Biochemist: A phenylalanine stands out among the many charged residues at this site on a HAD-like protein from leotiomyceta. The starting design is a 70-residue helical minibinder.

Target: MSRAPAQEPRRFAALDPDRKSGSQGPKLDGIVFDVDGTLCEPQNYMFAEMRSALGIQKPTDILDHIYSLPQDEQEPAMQKIRDIESTAMINQTPQPGLLQLMDYLQKRGIRKGICTRNFDTPVNHLIEKFMKGHDFAPIITRDFRPPKPSPAGILHIASSWSLPSAKNLIMVGDSIDDMTAGYRAGAATVLLVNEVNAELAEHEHTDLCIKKLDELIDILEGGFTGQVGREAEGEGMKTGEMARGVLGRE

Starting binder: MQEEFTDEQKDKILEFLKNGKIFQAQSFMYEHMEYYDALKFLKALKDKVEDADDEALADAFWAIYDRWYR

The two are predicted to dock like this:
Amino acid sequence: MSRAPAQEPRRFAALDPDRKSGSQGPKLDGIVFDVDGTLCEPQNYMFAEMRSALGIQKPTDILDHIYSLPQDEQEPAMQKIRDIESTAMINQTPQPGLLQLMDYLQKRGIRKGICTRNFDTPVNHLIEKFMKGHDFAPIITRDFRPPKPSPAGILHIASSWSLPSAKNLIMVGDSIDDMTAGYRAGAATVLLVNEVNAELAEHEHTDLCIKKLDELIDILEGGFTGQVGREAEGEGMKTGEMARGVLGRE
Amino acid sequence: MQEEFTDEQKDKILEFLKNGKIFQAQSFMYEHMEYYDALKFLKALKDKVEDADDEALADAFWAIYDRWYR
């Protein structure tokens, strides 16, 4: 190979001025967060509640069922779904270390964005309830298309920050959708590990794992170094390498 | 552009799910699925999931499916 060596870990310079000699790499430009399973605990239990409230079971799709009802029964059925979603919103539980990380990022002046497939209402509620005084801009929600695992939302955030690419961003999430979206965008990826996603730590799209959000503080202070990475000066992923798993589509 | 999974692709996805390889199934799906209409792609799998009559497979599939809830 006449070019740079094989893959290297993703790196960002230490944010603590006293630790600059401990790490090398470009300046971190910002962090993008998923919401469900990342900033707050996941609420997948609500789908079983929705089916129960409608008197249906798998394999019946919730929305297909509602739209199959007589027209005058559709709105009452939809209202049951909204009530369950509203209760889930009220019962949001922050992930451990959330406020500590947000305080740290604010103190260091690190920009924060959100990329979620959830609606804007539960996102805004989470911010007002647990992160009042912390700015997230932009906030990419369900109306943005295409959704994760497309990199489009993360690229949009980079563009809104007047960045030429997402390569100096971190995407933090808990799902393969987050790791793949971040990887495809050229960002570094951080997995928040839980009981059901531990196998993702070994996925080629995951650069680093944490068990609690505030673990990221010391990592950023001392200089982020990922477990798996690419050349920092590359254009992010080339289409061929990014599409290794998607070659069957070409 | 592919409008739905082929029968061969569906069989491969089910093989991953039957073996508890949920993230490999998702990775494979994401190589071939149009994100603008993810539920259409996933609905095309439902018949094969039901025909398999395997509770663990069905649970894994529906955990993925419900993440795309409107």

Structural biologist: That is the target's F47. Every structure and effect here is computed from a prediction of the interface, and none is measured.

Biochemist: What does K43E/D66E do to the binder?

Structural biologist: The modelled interaction gets much weaker, with no reliable placement. K43 normally pairs with the target's D64, so reversing its charge may cause repulsion. D66 rests against the target's F47 and pairs with R51, where glutamate may be too long. Either swap could be responsible.

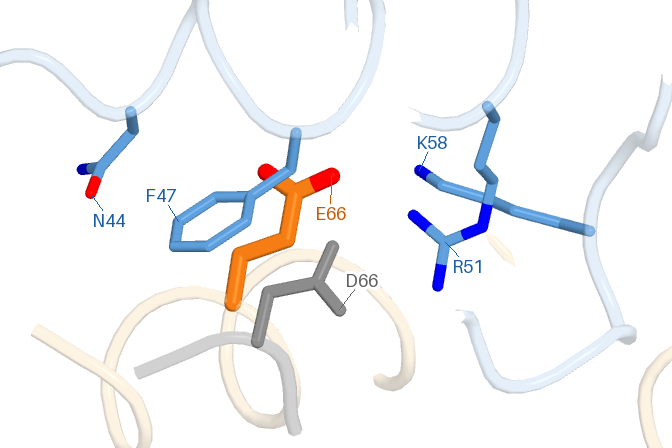
D66E, overlaid on the earlier pose near target F47 and R51, with the old side chain gray, the new one orange and target residues blue. Each close-up shows one of several predicted models, with close polar atoms joined by dashes; only those that persist from model to model count as bonds in the text.

Biochemist: And Y30L/Y35E/E50M/R67D?

Structural biologist: This mutant is expected to be a much weaker binder, and its position is uncertain. It removes both tyrosines lying against the target's P149, with their hydrogen bonds to D177 and R184, and alters a contact with P59. R67D also turns the salt-bridge partner of the target's D177 into a like charge.

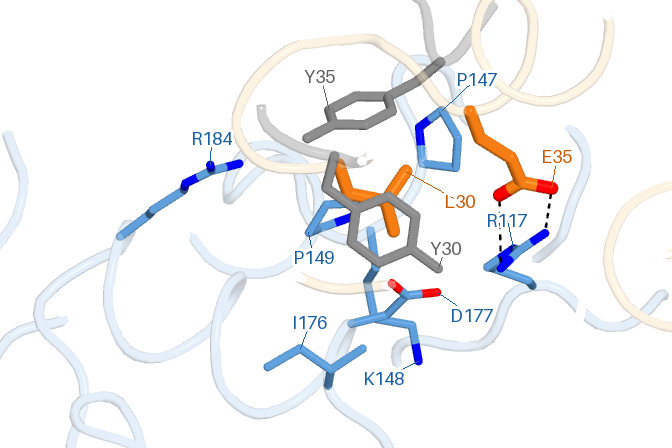
Y30L and Y35E near target P149, D177 and R184.

Biochemist: What about Y36E/Y65L?

Structural biologist: The modelled interaction gets weaker. E36 forms a salt bridge with the target's R145, but gives up the ring's packing against R145 and P146. On the last helix, leucine cannot replace Y65's hydrogen bond to the target's D61. The new bridge seems insufficient compensation.

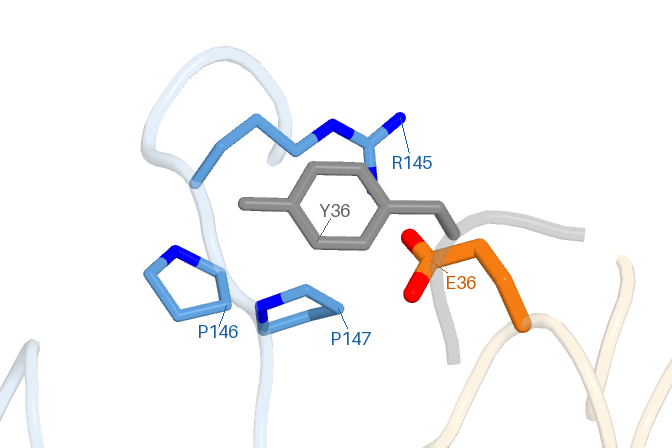
Y36E beside target R145, P146 and P147.

Biochemist: How does Y69V fare?

Structural biologist: A much weaker binder is expected. Y69 nestles against the target's F47, M50 and L63 and hydrogen-bonds to E85. Valine is probably too short for that hydrophobic patch: it only grazes the target, and the binder shifts.

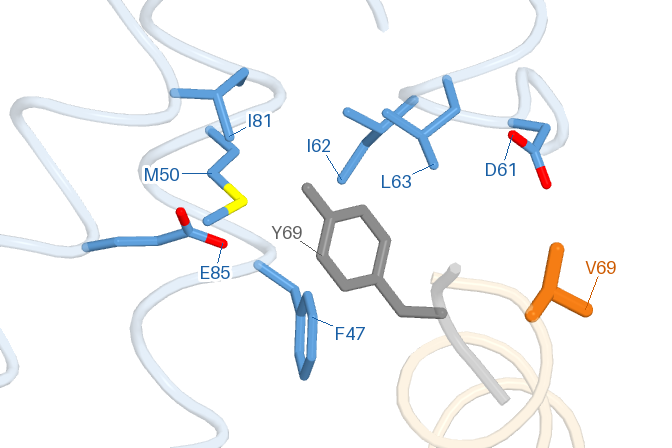
Y69V near target F47, M50, L63 and E85.

Biochemist: Y35F removes just a hydroxyl. What follows?

Structural biologist: The modelled interaction stays about the same. The hydrogen bond to the target's R184 goes, but in a shifted pose the ring keeps P149 and reaches R117 and P147. The hydroxyl appears dispensable.

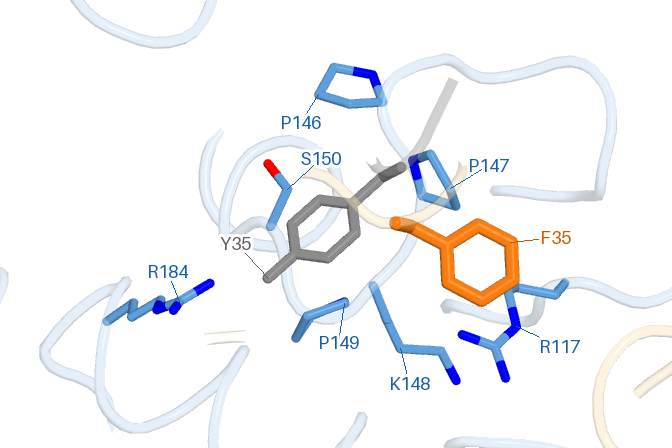
Y35F among target R117, P147, P149 and R184.

Biochemist: And Q26Y, on the second helix?

Structural biologist: We expect a much weaker binder, which the prediction cannot place with confidence. Q26 lies against the target's I176, and a bulky, rigid ring may not fit there.

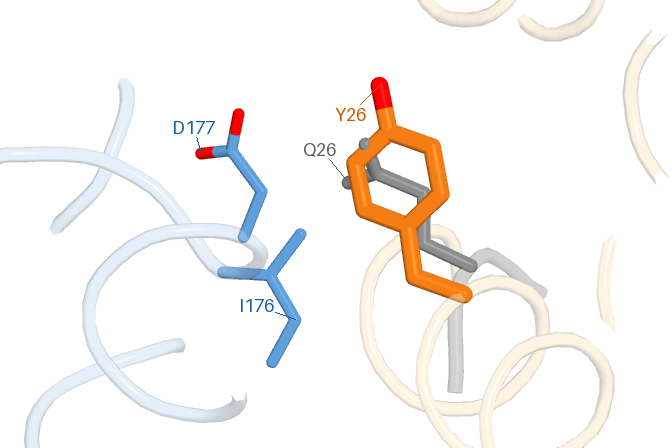
Q26Y next to target I176 and D177.

Biochemist: What happens with W68E?

Structural biologist: Predicted binding is roughly unchanged. Tryptophan covers the target's R117, P147 and P149. As the pose shifts, glutamate pairs with R117 but also nears D177, a like charge. Gains and losses may cancel, so the start remains the running best.

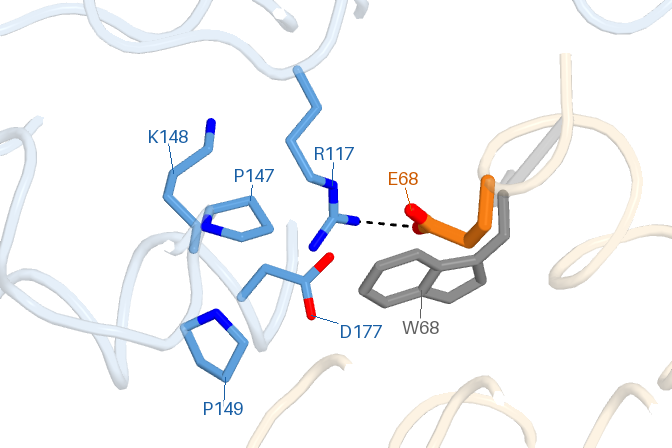
W68E near target R117, P147, P149 and D177.

Biochemist: What about F23I?

Structural biologist: It is expected to be a stronger binder and becomes the running best. Phenylalanine touches the target's I176, N197, E199 and L200, while isoleucine keeps only the last two. A smaller hydrophobic group may sit more comfortably, though the contacts alone don't explain the gain.

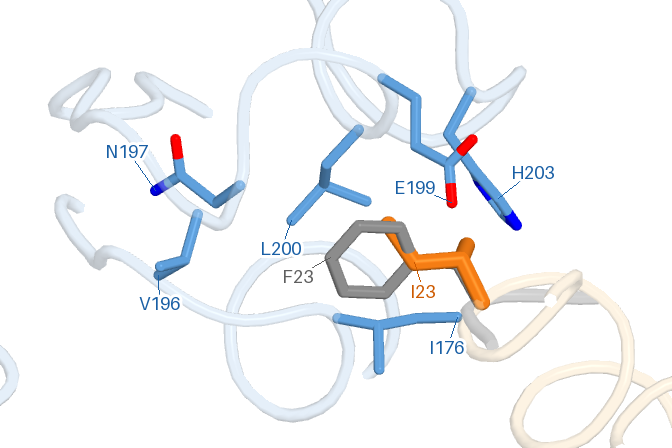
F23I beside target I176, N197, E199 and L200.

Biochemist: On that background, Y36F/K46I/W62Y/R67Y?

Structural biologist: The modelled interaction gets much weaker, and no clear pose emerges. Isoleucine lacks K46's amine, which hydrogen-bonds to the backbone of the target's P59, and tyrosine cannot reproduce R67's salt bridge to D177. The rings facing the target's R145 and K58 change too, so the cause is unresolved.

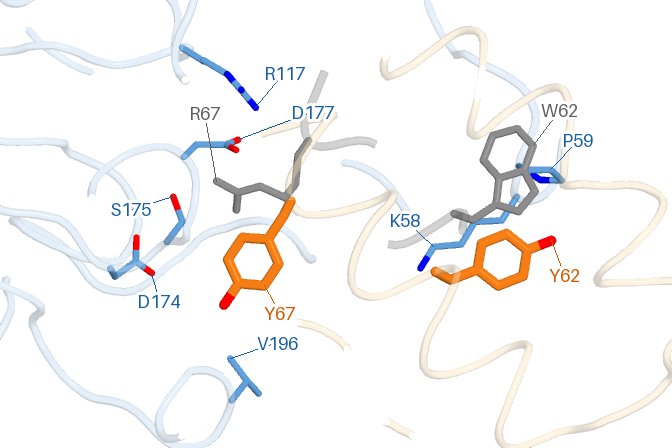
R67Y and W62Y near target K58, P59, R117 and D177.

Biochemist: And W62Y alone?

Structural biologist: That is expected to be a much weaker binder. Tryptophan spans the target's R51, K58 and P59. The smaller ring gains a hydrogen bond to the P59 backbone but no longer reaches R51, and some contacts of the binder's Y35 and Y36 disappear. Reduced coverage may matter here.

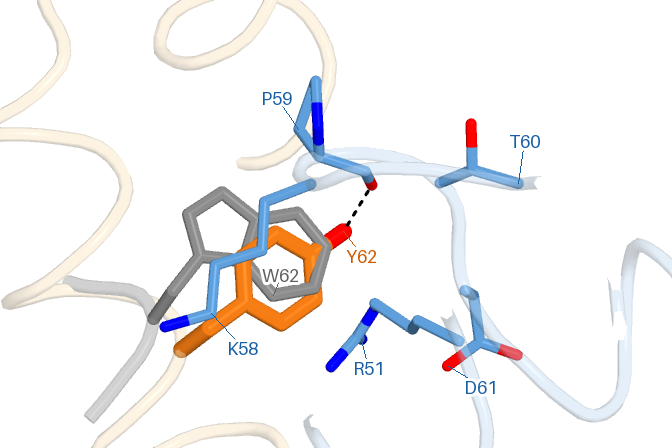
W62Y beside target R51, K58 and P59.

Biochemist: How about Q26M/D66N/W68Y/R70N?

Structural biologist: The modelled interaction becomes far weaker, with no dependable docking. Two charges vanish: D66's, paired with the target's R51, and R70's, paired with its E85. That could be costly, but the side chains against the target's I176 and P149 change as well.

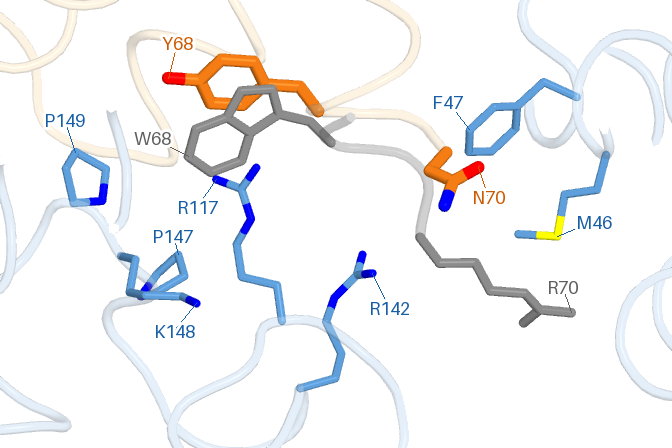
R70N and W68Y, overlaid on the earlier pose near target F47, R117, R142 and P149.

Biochemist: What comes of S27A/Y35F/Y36D/W62Y?

Structural biologist: A stronger binder is expected, and all four swaps enter the running best. The pose shifts. A27 trades serine's hydrogen bond to the target's H203 for nonpolar contact with I176. F35 lies against the target's R117, P147 and P149, and D36 pairs with R145. Y62 now reaches the target's R51 and D61 as well as K58 and P59, and bonds to the P59 backbone.

Given its result alone, tyrosine at 62 seems to depend on its surroundings. No single swap can take the credit.

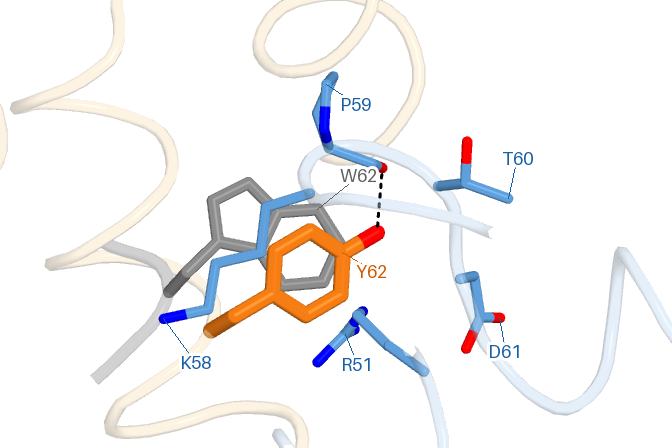
W62Y among target R51, K58, P59 and D61.

Biochemist: From there, D66V?

Structural biologist: The modelled interaction gets much weaker, leaving the placement unclear. Valine might suit the target's F47, but it cannot pair with R51. Glutamate and asparagine also appear here in mutants with poor predictions, so both aspartate's charge and its length may count, though only valine is tried alone.

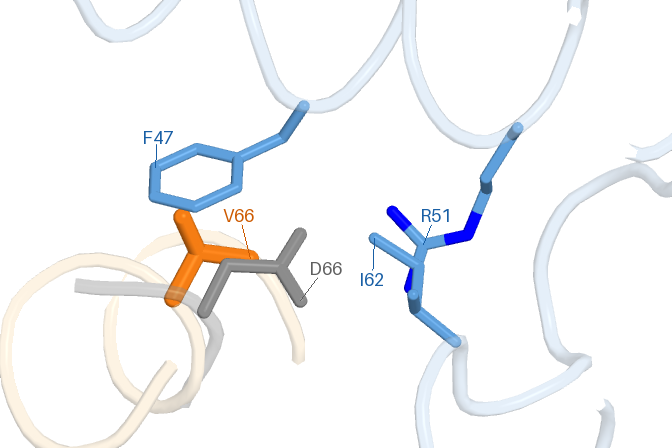
D66V, overlaid on the earlier pose beside target F47 and R51.

Biochemist: And V49M/D59Q/Y62D/R70Q?

Structural biologist: This one is expected to bind much more weakly and finds no convincing pose. V49 only brushes the target's P59, but the other swaps remove more: D59's salt bridge to the target's K58, Y62's ring over P59, and the arginine lying against M46 and F47. Their effects can't be separated.

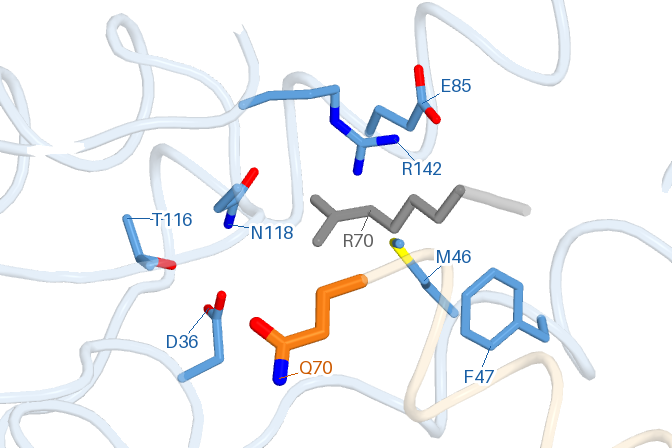
R70Q, overlaid on the earlier pose near target M46, F47 and R142.

Biochemist: What does E50K/Y69R do?

Structural biologist: The modelled interaction gets stronger, making this the running best. K50 keeps the contact with the target's P59 and removes a negative charge near D64. Y69 has no steady contact by this stage, whereas arginine pairs with the target's D61 and lies against L63. Both swaps suit this acidic stretch, and either may drive the gain.

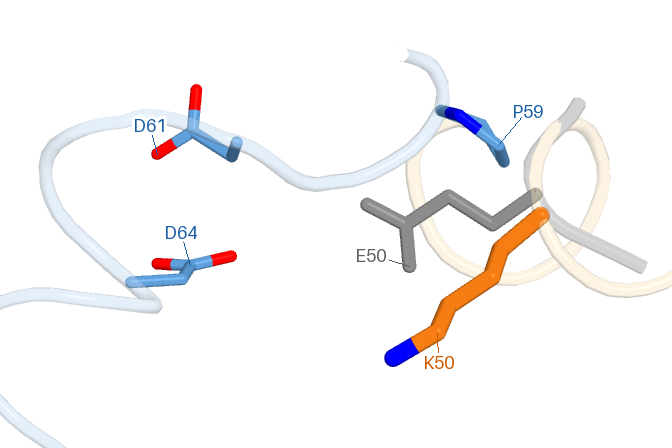
E50K near target P59, D61 and D64.

Biochemist: What about E34S, in a binder loop?

Structural biologist: We expect a much weaker binder, with no trustworthy placement. E34 makes only glancing contact with the target's S150, so the contacts don't account for this.

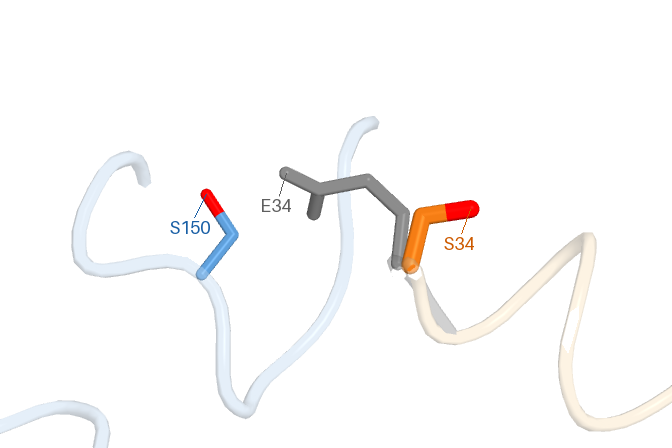
E34S, overlaid on the earlier pose near target S150.

Biochemist: And R67K/W68M?

Structural biologist: The modelled interaction hardly changes, and neither swap is kept. R67 now leans on the target's N44, which lysine merely skims, and either side chain at 68 scarcely reaches the target's R117. Both positions seem peripheral in this pose.

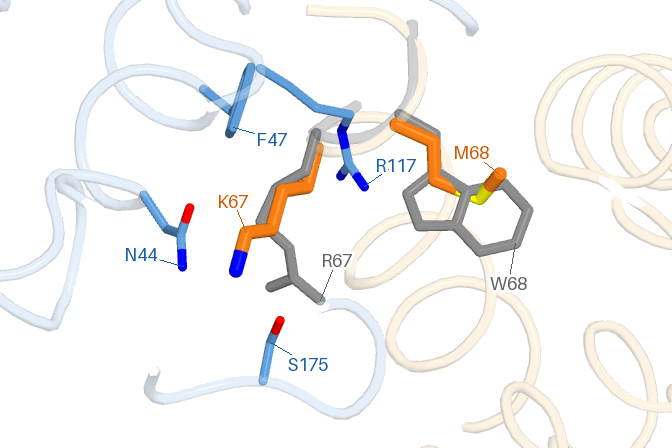
R67K and W68M near target N44, F47 and R117.

Biochemist: Which design comes out best overall?

Structural biologist: The one carrying F23I/S27A/Y35F/Y36D/E50K/W62Y/Y69R. It is expected to be a much stronger binder than the start, and its interface is predicted with confidence.

Final binder: MQEEFTDEQKDKILEFLKNGKIIQAQAFMYEHMEFDDALKFLKALKDKVKDADDEALADAFYAIYDRWRR

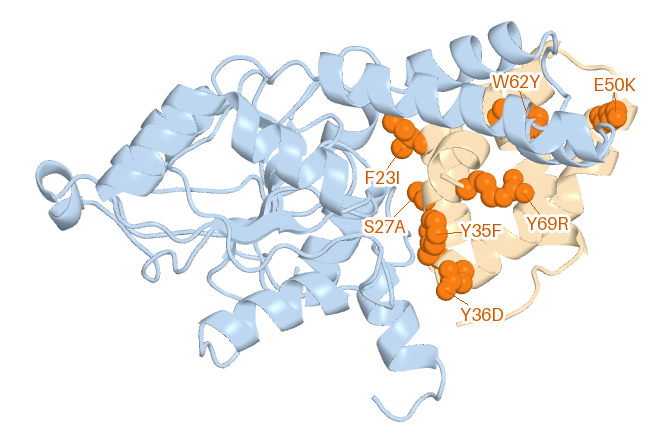
The final complex, with the target pale blue, the binder pale orange and side chains that differ from the start as orange spheres.

Biochemist: So what does this target want from a binder?

Structural biologist: The predictions favor charges matched to each patch. Binder D36, D59 and D66 meet the target's R145, K58 and R51, while binder K46, K50 and R69 face the acidic stretch around D61 and D64.

They also favor compact nonpolar side chains at binder positions 23 and 27, against the target's L200 and I176. Rings at 30, 35 and 62 cover the target's prolines, and the binder's R70 lies against M46 and F47.

They argue against replacing the binder's D66, putting tyrosine at 26, valine at 69 or serine at 34, and shrinking W62 on its own. Several favored swaps come only in groups, so they are best carried together.